Side-chain edits to a nanobody against a Deinococcus cupin protein

The target is a quercetin dioxygenase-like cupin family protein from Deinococcus, possibly one domain of it: MTRSEQPVEQLAGRTLQWLAHADSGAQATALLENVIEPGGFIPLHVHAVEELLVCVEGSGHVQLGGAVLPFRSGDTAIVPAGAVHGVVNPGPSPLRMLGFFPEARPVAEWV

The starting binder is a nanobody, numbered sequentially along its chain: QVQLQESGGGLVQAGDSLRLSCAASGRTLSNGARGWFRQAPGKEREFVAGIVLKDGSTHYADFVKGRFTISRDNVKNTVYLQMNSLKPEDTAVYYCAANPFNVISEDEDVYIYWGQGTQVTVSS

Here is the predicted structure of the unmutated complex.
């Protein structure tokens, strides 16, 4: 399944695209891409399951629980189930990142 | 978009007090954090104080040592920096900044919205 065949959702300051999830045939996992524009961010939220965040391109910061960590191309962050997290891109170029979930239909609970 | 506007700067003498204000307008960040930074001539911009809007928790740079107090009025979407016992080395442009997180960071690169700054000059 190619990237161009998946719907892209335009959100405030970012795009979101499910690369693989339940609606596209995944049964046990999901893969999400966010492209965060300069000055954009993913608001604080939680998931009931663990998530891996992977920075593919660009740089920014992730809040993970009570910490704020740099998040650069090549970095992976492990978000425990129930941990509050968010991502901010204060820089001049897009931040492209992936979110991997151990379930096919993950949900966000916004803080 | 969030717009931040500082006010309250000016020329004062050593030992004086001054209160800075930072009003937020536009689409505000939901329960984010605010920070005050300052930049003296020839120096890098440095963190002064921060506050989490939702719970009011605060953090101060070591050089503040109880002389400055950050506070917020969520009804007015305004944060304040009360500066007491001012010294000539406090002379700087003071900037208000905002980020979407609910923790305070001293790293200016975490903040995505900035005010234009207000000048504080403390003469000896």
């Amino acid at each position: 399944m190619t990237r161009s065949e998946q719907p892209v959702e335009q959100l405030a300051g970012r795009t979101l695209q499910w690369l693989a999830h339940a609606d596209s045939g995944a049964q046990a996992t999901a893969l999400l891409e966010n492209v965060i524009e300069p000055g954009g961010f993913i608001p604080l939220h939680v998931h009931a399951v663990e998530e891996l965040l992977v920075c593919v391109e660009g740089s920014g910061h992730v809040q993970l629980g009570g910490a704020v960590l740099p998040f650069r191309s090549g970095d992976t962050a492990i978000v425990p189930a129930g941990a509050v997290h968010g991502v901010v891109n204060p820089g001049p170029s897009p931040l492209r990142m992936l979110g991997f979930f151990p379930e096919a239909r993950p949900v966000a609970e916004w803080v | 978009q969030v717009q931040l506007q500082e006010s309250g700067g000016g020329l004062v003498q050593a030992g004086d007090s001054l209160r800075l204000s930072c009003a937020a307008s536009g689409r505000t960040l939901s329960n984010g954090a605010r920070g005050w930074f300052r930049q003296a001539p020839g120096k890098e911009r440095e963190f002064v104080a921060g506050i989490v809007l939702k719970d009011g928790s605060t953090h101060y740079a070591d050089f503040v040592k109880g002389r400055f107090t950050i506070s917020r009025d969520n009804v007015k979407n305004t944060v304040y920096l009360q500066m007491n016992s001012l010294k000539p080395e406090d002379t700087a442009v003071y900037y208000c900044a905002a980020n979407p997180f609910n923790v305070i960071s001293e790293d200016e690169d975490v903040y995505i919205y900035w005010g234009q700054g207000t000048q504080v000059t403390v003469s000896s």

All structures and binding effects described here are computed predictions, and none has been measured.

The first trial puts glycine in place of Phe101 and glutamate in place of Asp107, both in the binder's CDR3. Phe101 packs against the target's Leu44, His61, Val62, Gln63, Val68, Gly86, Val87 and Val88, mostly strand residues, while Asp107 forms a hydrogen bond with His61. The variant is predicted to lose much of its affinity, and the starting sequence remains the working design. No reliable bound structure emerges. Removing the ring probably leaves a broad patch uncovered, although the longer acidic side chain may contribute.

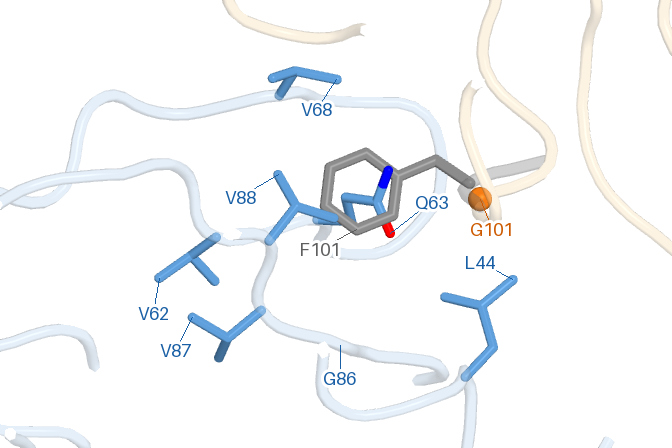
Glycine in place of Phe101 near target Leu44, Gln63, Val68 and Val88, with the old side chain gray, the new residue orange and the target blue. Throughout, dashed lines are the polar contacts of just the one model drawn; a bond that most other predictions lack is treated as absent in the text.

The next trial places asparagine at Phe101 and glycine at Tyr111, a CDR3 residue that only grazes the target's Pro90. The substitutions sharply reduce predicted affinity and are discarded. The complex cannot be modelled with confidence. A small polar amide is probably a poor replacement for a ring lying against valines, and glycine may also loosen the loop.

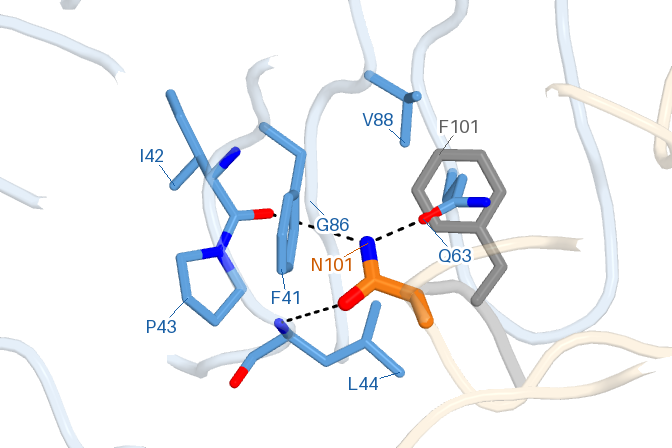
Asparagine in place of Phe101, with target Phe41, Leu44, Gln63 and Val88.

Valine in place of Leu29, in CDR1, is then paired with threonine in place of Ile112, in CDR3. Leu29 rests on the target's Phe41, and Ile112 on its Gly39, Phe41, Val88 and Pro90. Were the binder to take on both, the expected result would be a large loss of binding, so neither is kept. The binder has no dependable placement. Both edits trim side chains beside Phe41, but the contacts do not establish the cause.

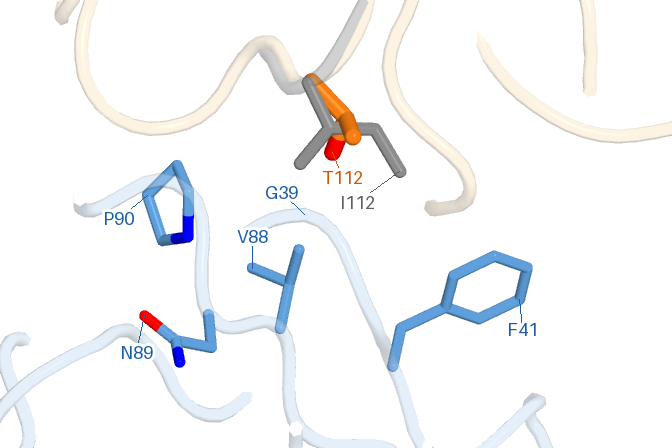
Threonine in place of Ile112, with target Gly39, Phe41, Val88 and Pro90.

The fourth trial introduces lysine in place of Arg27, a CDR1 residue with no persistent target contact, and valine in place of Asp109, which brushes the target's His61 and Pro90 from CDR3. This variant is predicted to lose considerable affinity and is set aside. Lys27 stays clear of the target and Val109 packs against His61, but the binder's Phe101 loses His61 and Val62, and its Asn102 loses a hydrogen bond to Gln63. The new contact may come at the cost of shifting CDR3, though neither edit is tested alone.

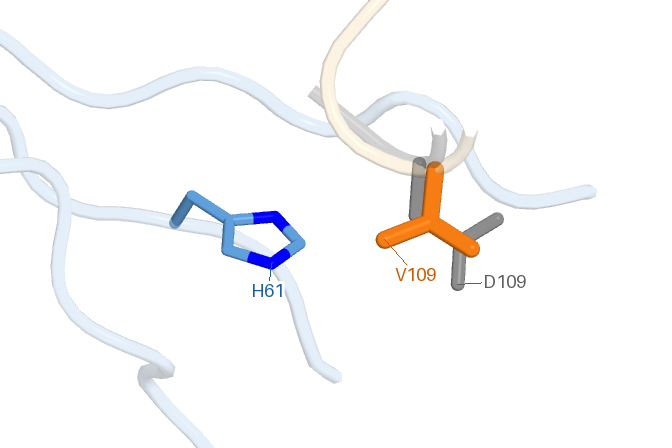
Valine in place of Asp109, beside target His61.

Phenylalanine is next tried in place of Leu29, which lies against the target's Phe41. The substitution is roughly neutral with respect to predicted affinity, and leucine stays. Phe29 meets the same target ring and finds no other partner, which suggests that this contact contributes little whether it is aliphatic or aromatic.

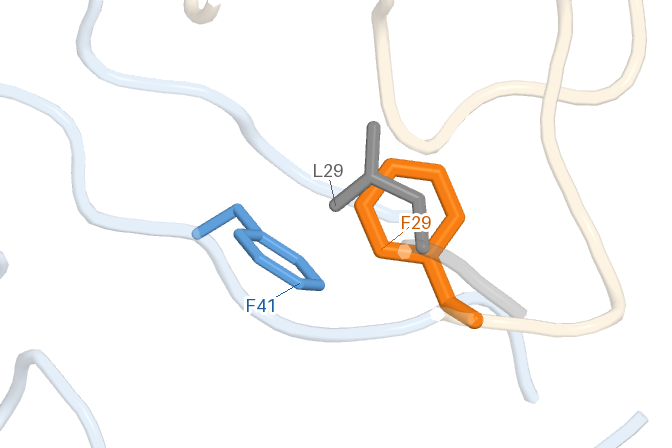
Phenylalanine in place of Leu29, beside target Phe41.

The sixth trial puts leucine in place of Pro100, the CDR3 residue that sits against the target's Phe41 and Val88. Were the binder to take on this edit, modelled binding would fall steeply, and proline is retained. No trustworthy complex is obtained. Since leucine is also nonpolar, the likely loss is proline's compact shape or its restraint of the backbone just ahead of Phe101.

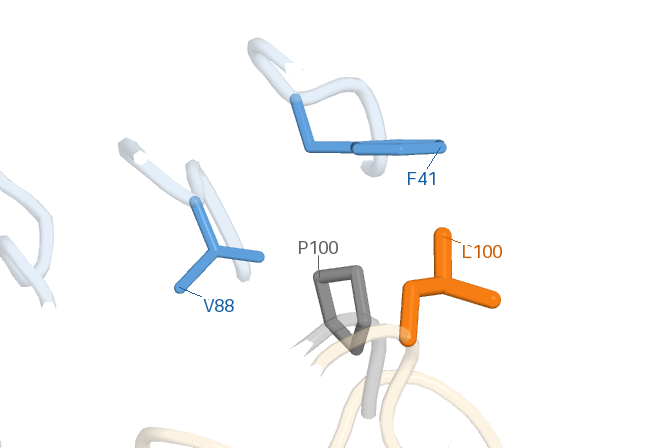
Leucine in place of Pro100, with target Phe41 and Val88.

Methionine in place of Pro100 is then combined with glutamate in place of Asp109, changing the contact with target Phe41 and Val88 and the light touch on His61 and Pro90. The variant is expected to bind far more weakly and is dropped. Its position on the target is uncertain. A flexible chain probably cannot stand in for the proline ring, although the glutamate's share is unknown.

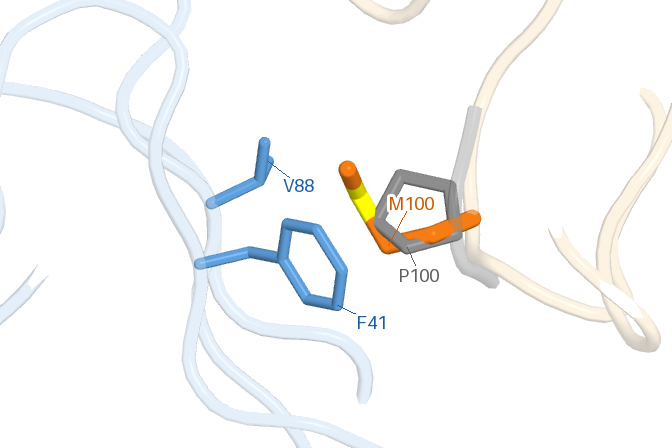
Methionine in place of Pro100, with target Phe41 and Val88.

The eighth trial has arginine in place of Pro100 and isoleucine in place of Val103, a CDR3 residue that contacts the target's Gln63, Gly66 and Val68. The substitutions greatly reduce computed affinity and are not adopted. The model settles on no clear binding mode. Arginine brings a long, charged chain to the nonpolar Phe41 and Val88, making it the likelier cause, but the larger isoleucine could also crowd its site.

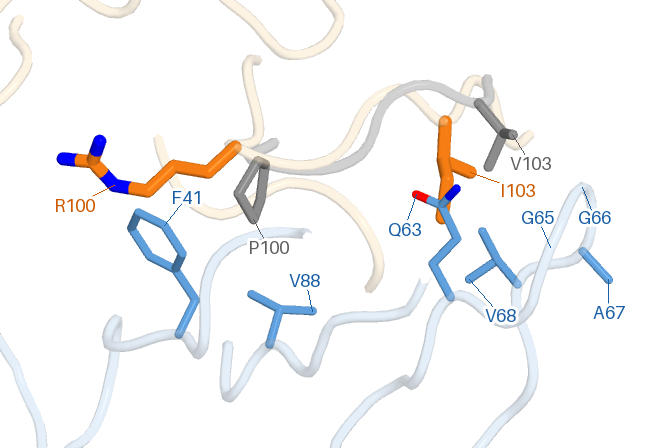
Arginine in place of Pro100 and isoleucine in place of Val103, overlaid on the earlier pose, with target Phe41, Gln63, Gly66, Val68 and Val88.

Tyrosine in place of Val110 and asparagine in place of Tyr113 follow, both in CDR3. Val110 packs against the target's His61 and Val68, whereas Tyr113 just reaches its Gly39. Were the binder to take on the pair, the predicted result would be much weaker binding, and the working design is unchanged. No convincing complex forms in the model. Tyrosine may be too bulky for a spot that adjoins the Phe101 site, and losing the ring at 113 may matter too.

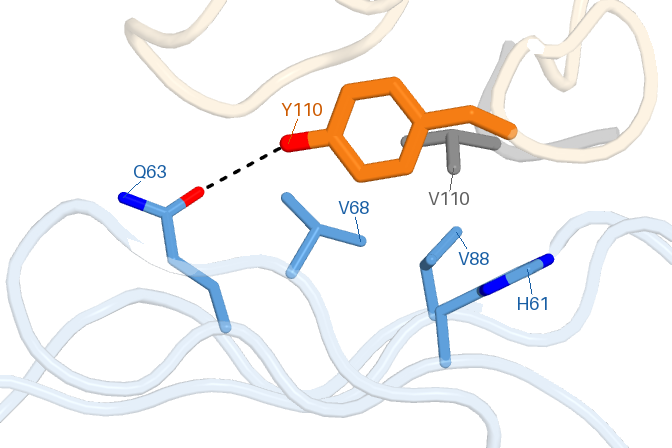
Tyrosine in place of Val110, with target His61, Gln63, Val68 and Val88.

The tenth trial joins methionine in place of Pro100 with valine in place of Ile112. Both original residues touch the target's Phe41 and Val88, and Ile112 also reaches Gly39 and Pro90. The variant is predicted to lose much of its affinity and is discarded. It yields no reliable structure. Losing the proline could account for this, so little can be inferred about valine.

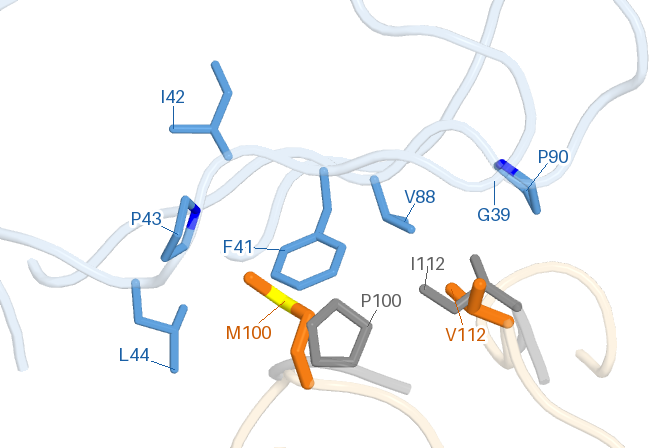
Methionine in place of Pro100 and valine in place of Ile112, with target Gly39, Phe41, Val88 and Pro90.

Asparagine is then put in place of Leu29, the CDR1 partner of the target's Phe41. The substitution leaves predicted affinity about where it was and is not carried forward. Asn29 makes no lasting contact with the target. That the contact can vanish at no evident cost suggests that position 29 is peripheral.

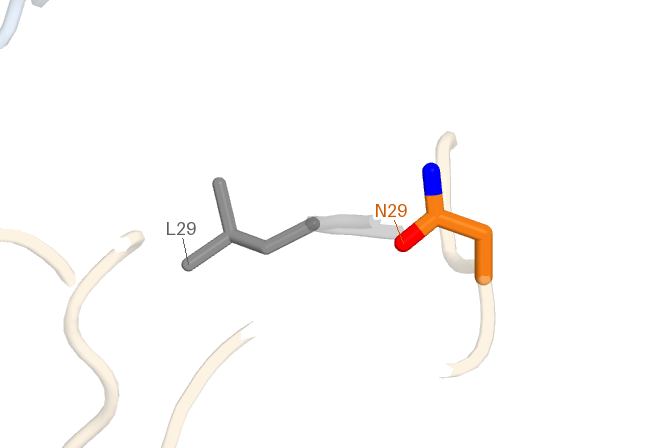
Asparagine in place of Leu29, with the old binder overlaid on the new pose and no target residue near enough to draw.

The twelfth trial uses methionine in place of Phe101 and glutamine in place of Ile112, whose side chains flank the target's Val88 and extend toward Gln63 and Pro90, respectively. Were the binder to take on both, a severe loss of binding would be expected, so both are dropped. The bound arrangement is unresolved. Methionine lacks the ring's flat face and glutamine brings polarity to a nonpolar patch; either could be responsible.

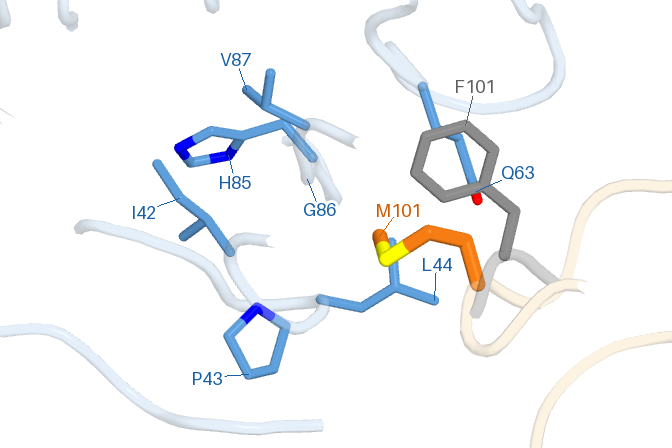
Methionine in place of Phe101, overlaid on the earlier pose, with target Leu44, Gln63, Gly86 and Val87.

Leucine is next introduced in place of Asn99, a CDR3 residue with no stable target contact. The variant is predicted to gain affinity and becomes the working design. Leu99 only lightly touches the target's Val88, which hardly explains the gain. A nonpolar side chain may suit the edge of this patch better than an amide, or may steady the loop leading into Pro100 and Phe101.

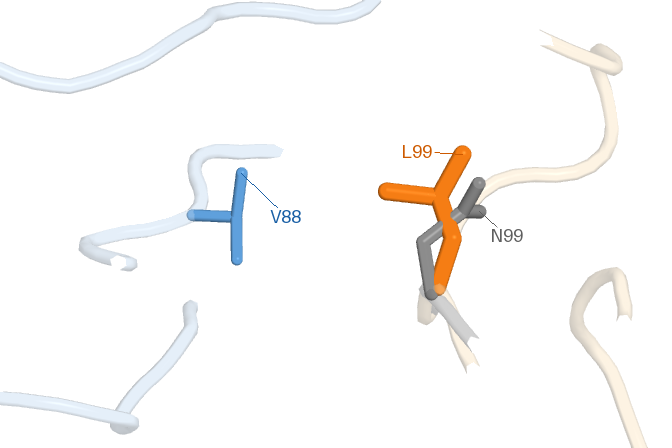
Leucine in place of Asn99, beside target Val88.

On this Leu99 background, valine is tried in place of Phe101, which covers the target's His61 to Gln63, Val68 and Gly86 to Val88. The substitution sharply reduces predicted affinity, and phenylalanine stays. The binder can no longer be placed with confidence. As the only edit, it shows that nonpolar character is not enough in the model; valine is probably too short to span the strands.

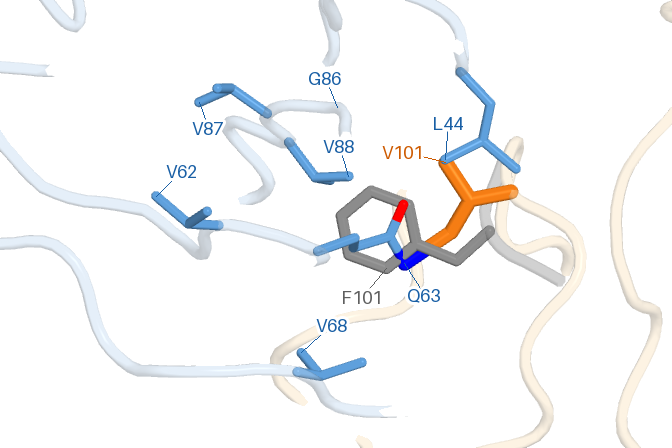
Valine in place of Phe101, with target Leu44, Gln63, Val68 and Val88.

The fifteenth trial puts threonine in place of Ser105, a CDR3 residue without a steady target partner, and alanine in place of Ile112, which contacts the target's Gly39, Phe41, Val88 and Pro90. Were the binder to take on these edits, the predicted result would be an improvement in binding, and both join Leu99 in the working design. Thr105 remains off the target and Ala112 keeps only Pro90, but the binder's Tyr113 now packs against Gly39 and forms a hydrogen bond with its backbone. The smaller side chain may let the tyrosine approach, although an indirect effect of threonine cannot be excluded.

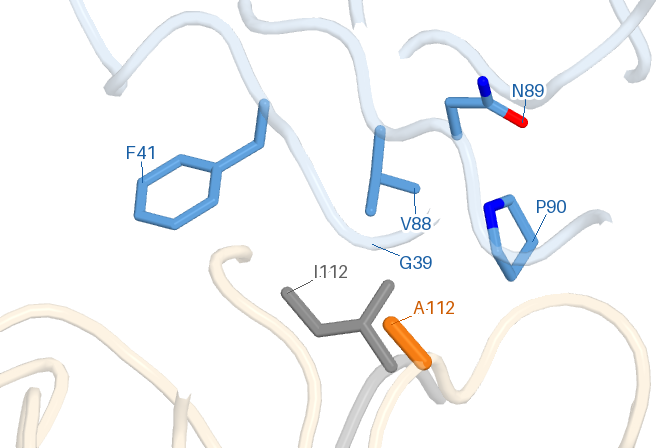
Alanine in place of Ile112, with target Gly39, Phe41, Val88 and Pro90.

Histidine in place of Phe101, on the strand patch around target Val68 and Val88, is then paired with glycine in place of Ala112, which touches target Pro90. The variant is expected to lose a great deal of affinity and is not kept. No credible complex results. Histidine's smaller, polar ring probably matches the valines poorly, while glycine removes the methyl group beside Pro90; the two effects cannot be separated.

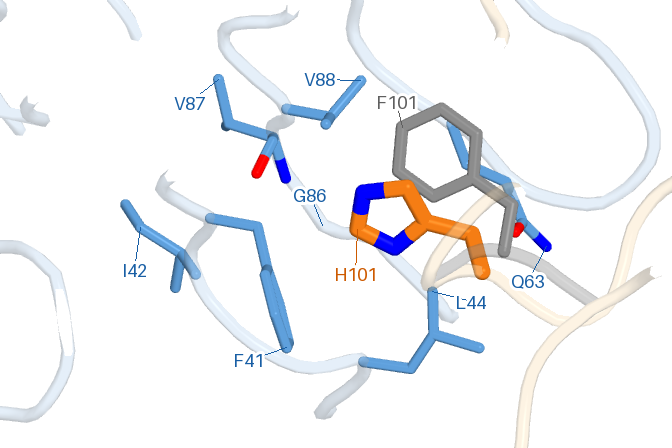
Histidine in place of Phe101, overlaid on the earlier pose, with target Phe41, Leu44, Gln63 and Val88.

The seventeenth trial combines serine in place of Lys54, a CDR2 residue that does not engage the target, with leucine in place of Phe101 on the strand patch. The substitutions reduce predicted affinity and are set aside. Ser54 also makes no steady contact. Leu101 holds the target's Gln63, Val68, Gly86 and Val88 but misses His61, Val62 and Val87, so incomplete coverage is the likely cause.

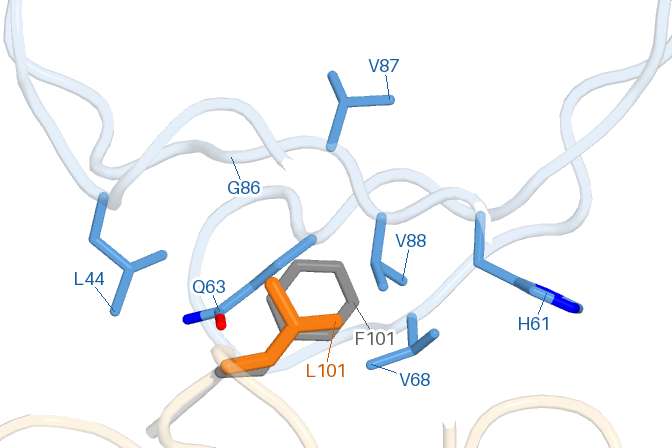
Leucine in place of Phe101 in the Ser54 variant, with target His61, Gln63, Val68, Gly86 and Val88.

Leucine in place of Phe101 is then tested alone, with Lys54 intact, against the same target strands. Were the binder to take on this edit, the computed result would be a loss of binding, so Phe101 remains. Leu101 touches only Gln63, Val68 and Val88. Leucine thus lowers predicted affinity without the serine. Its size and branching apparently preserve a bound pose, as valine does not, without matching the ring's reach.

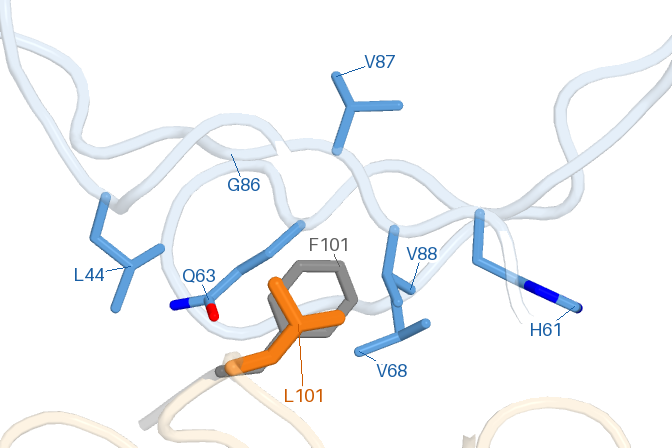
Leucine in place of Phe101 as a single edit, with target His61, Gln63, Val68 and Val88.

The nineteenth trial has methionine in place of Pro100, which lies against target Phe41 and Val88, and tryptophan in place of Tyr111, which skims target Pro90. The variant is predicted to lose much of its affinity, and neither edit is kept. No dependable structure is found. This matches every other replacement of Pro100 and leaves the effect of tryptophan unknown.

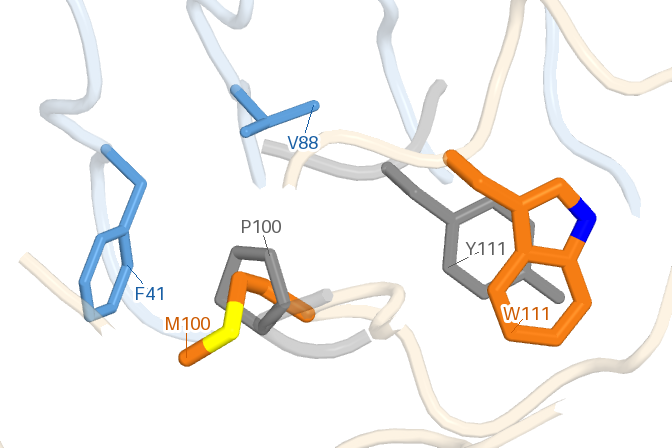
Methionine in place of Pro100 and tryptophan in place of Tyr111, with target Phe41 and Val88.

The best design carries leucine in place of Asn99, threonine in place of Ser105 and alanine in place of Ile112. Its interface is modelled with confidence, and it is predicted to bind far better than the starting nanobody. Its sequence is: QVQLQESGGGLVQAGDSLRLSCAASGRTLSNGARGWFRQAPGKEREFVAGIVLKDGSTHYADFVKGRFTISRDNVKNTVYLQMNSLKPEDTAVYYCAALPFNVITEDEDVYAYWGQGTQVTVSS

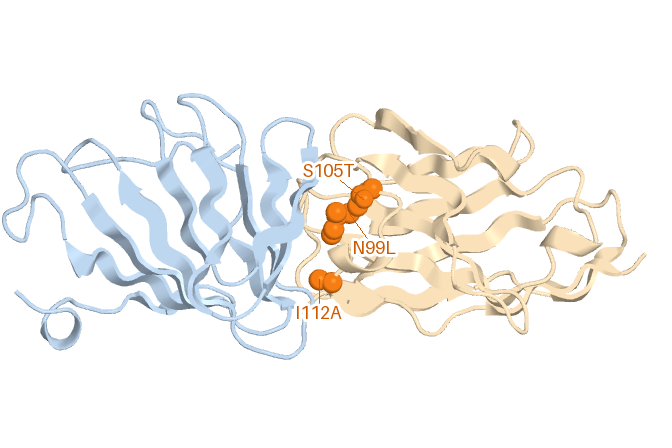
The final complex, with the target pale blue, the binder pale orange and the side chains that differ from the start as orange spheres.

The predictions favor a binder whose CDR3 covers the target's strands around Gln63, Val68 and Val88. They prefer the broad, nonpolar ring of phenylalanine at binder position 101, preceded by a compact proline at 100 against target Phe41 and Val88. The binder's Asn102 supplies hydrogen bonds to Gln63, and its small valines at 103 and 110 pack nearby, though none of these three is varied alone. Leucine is favored at 99, as is alanine at 112 together with threonine at 105, a combination in which Tyr113 bonds to the backbone of target Gly39. In CDR1 of the final model, Arg27 and Leu29 touch target Phe41 and Asn31 bonds to the backbone of target Val111, but position 29 accepts phenylalanine or asparagine with little change. The predictions argue against replacing Pro100, against smaller, more flexible or polar side chains at 101, and against new contacts that come at the expense of those made by Phe101 and Asn102.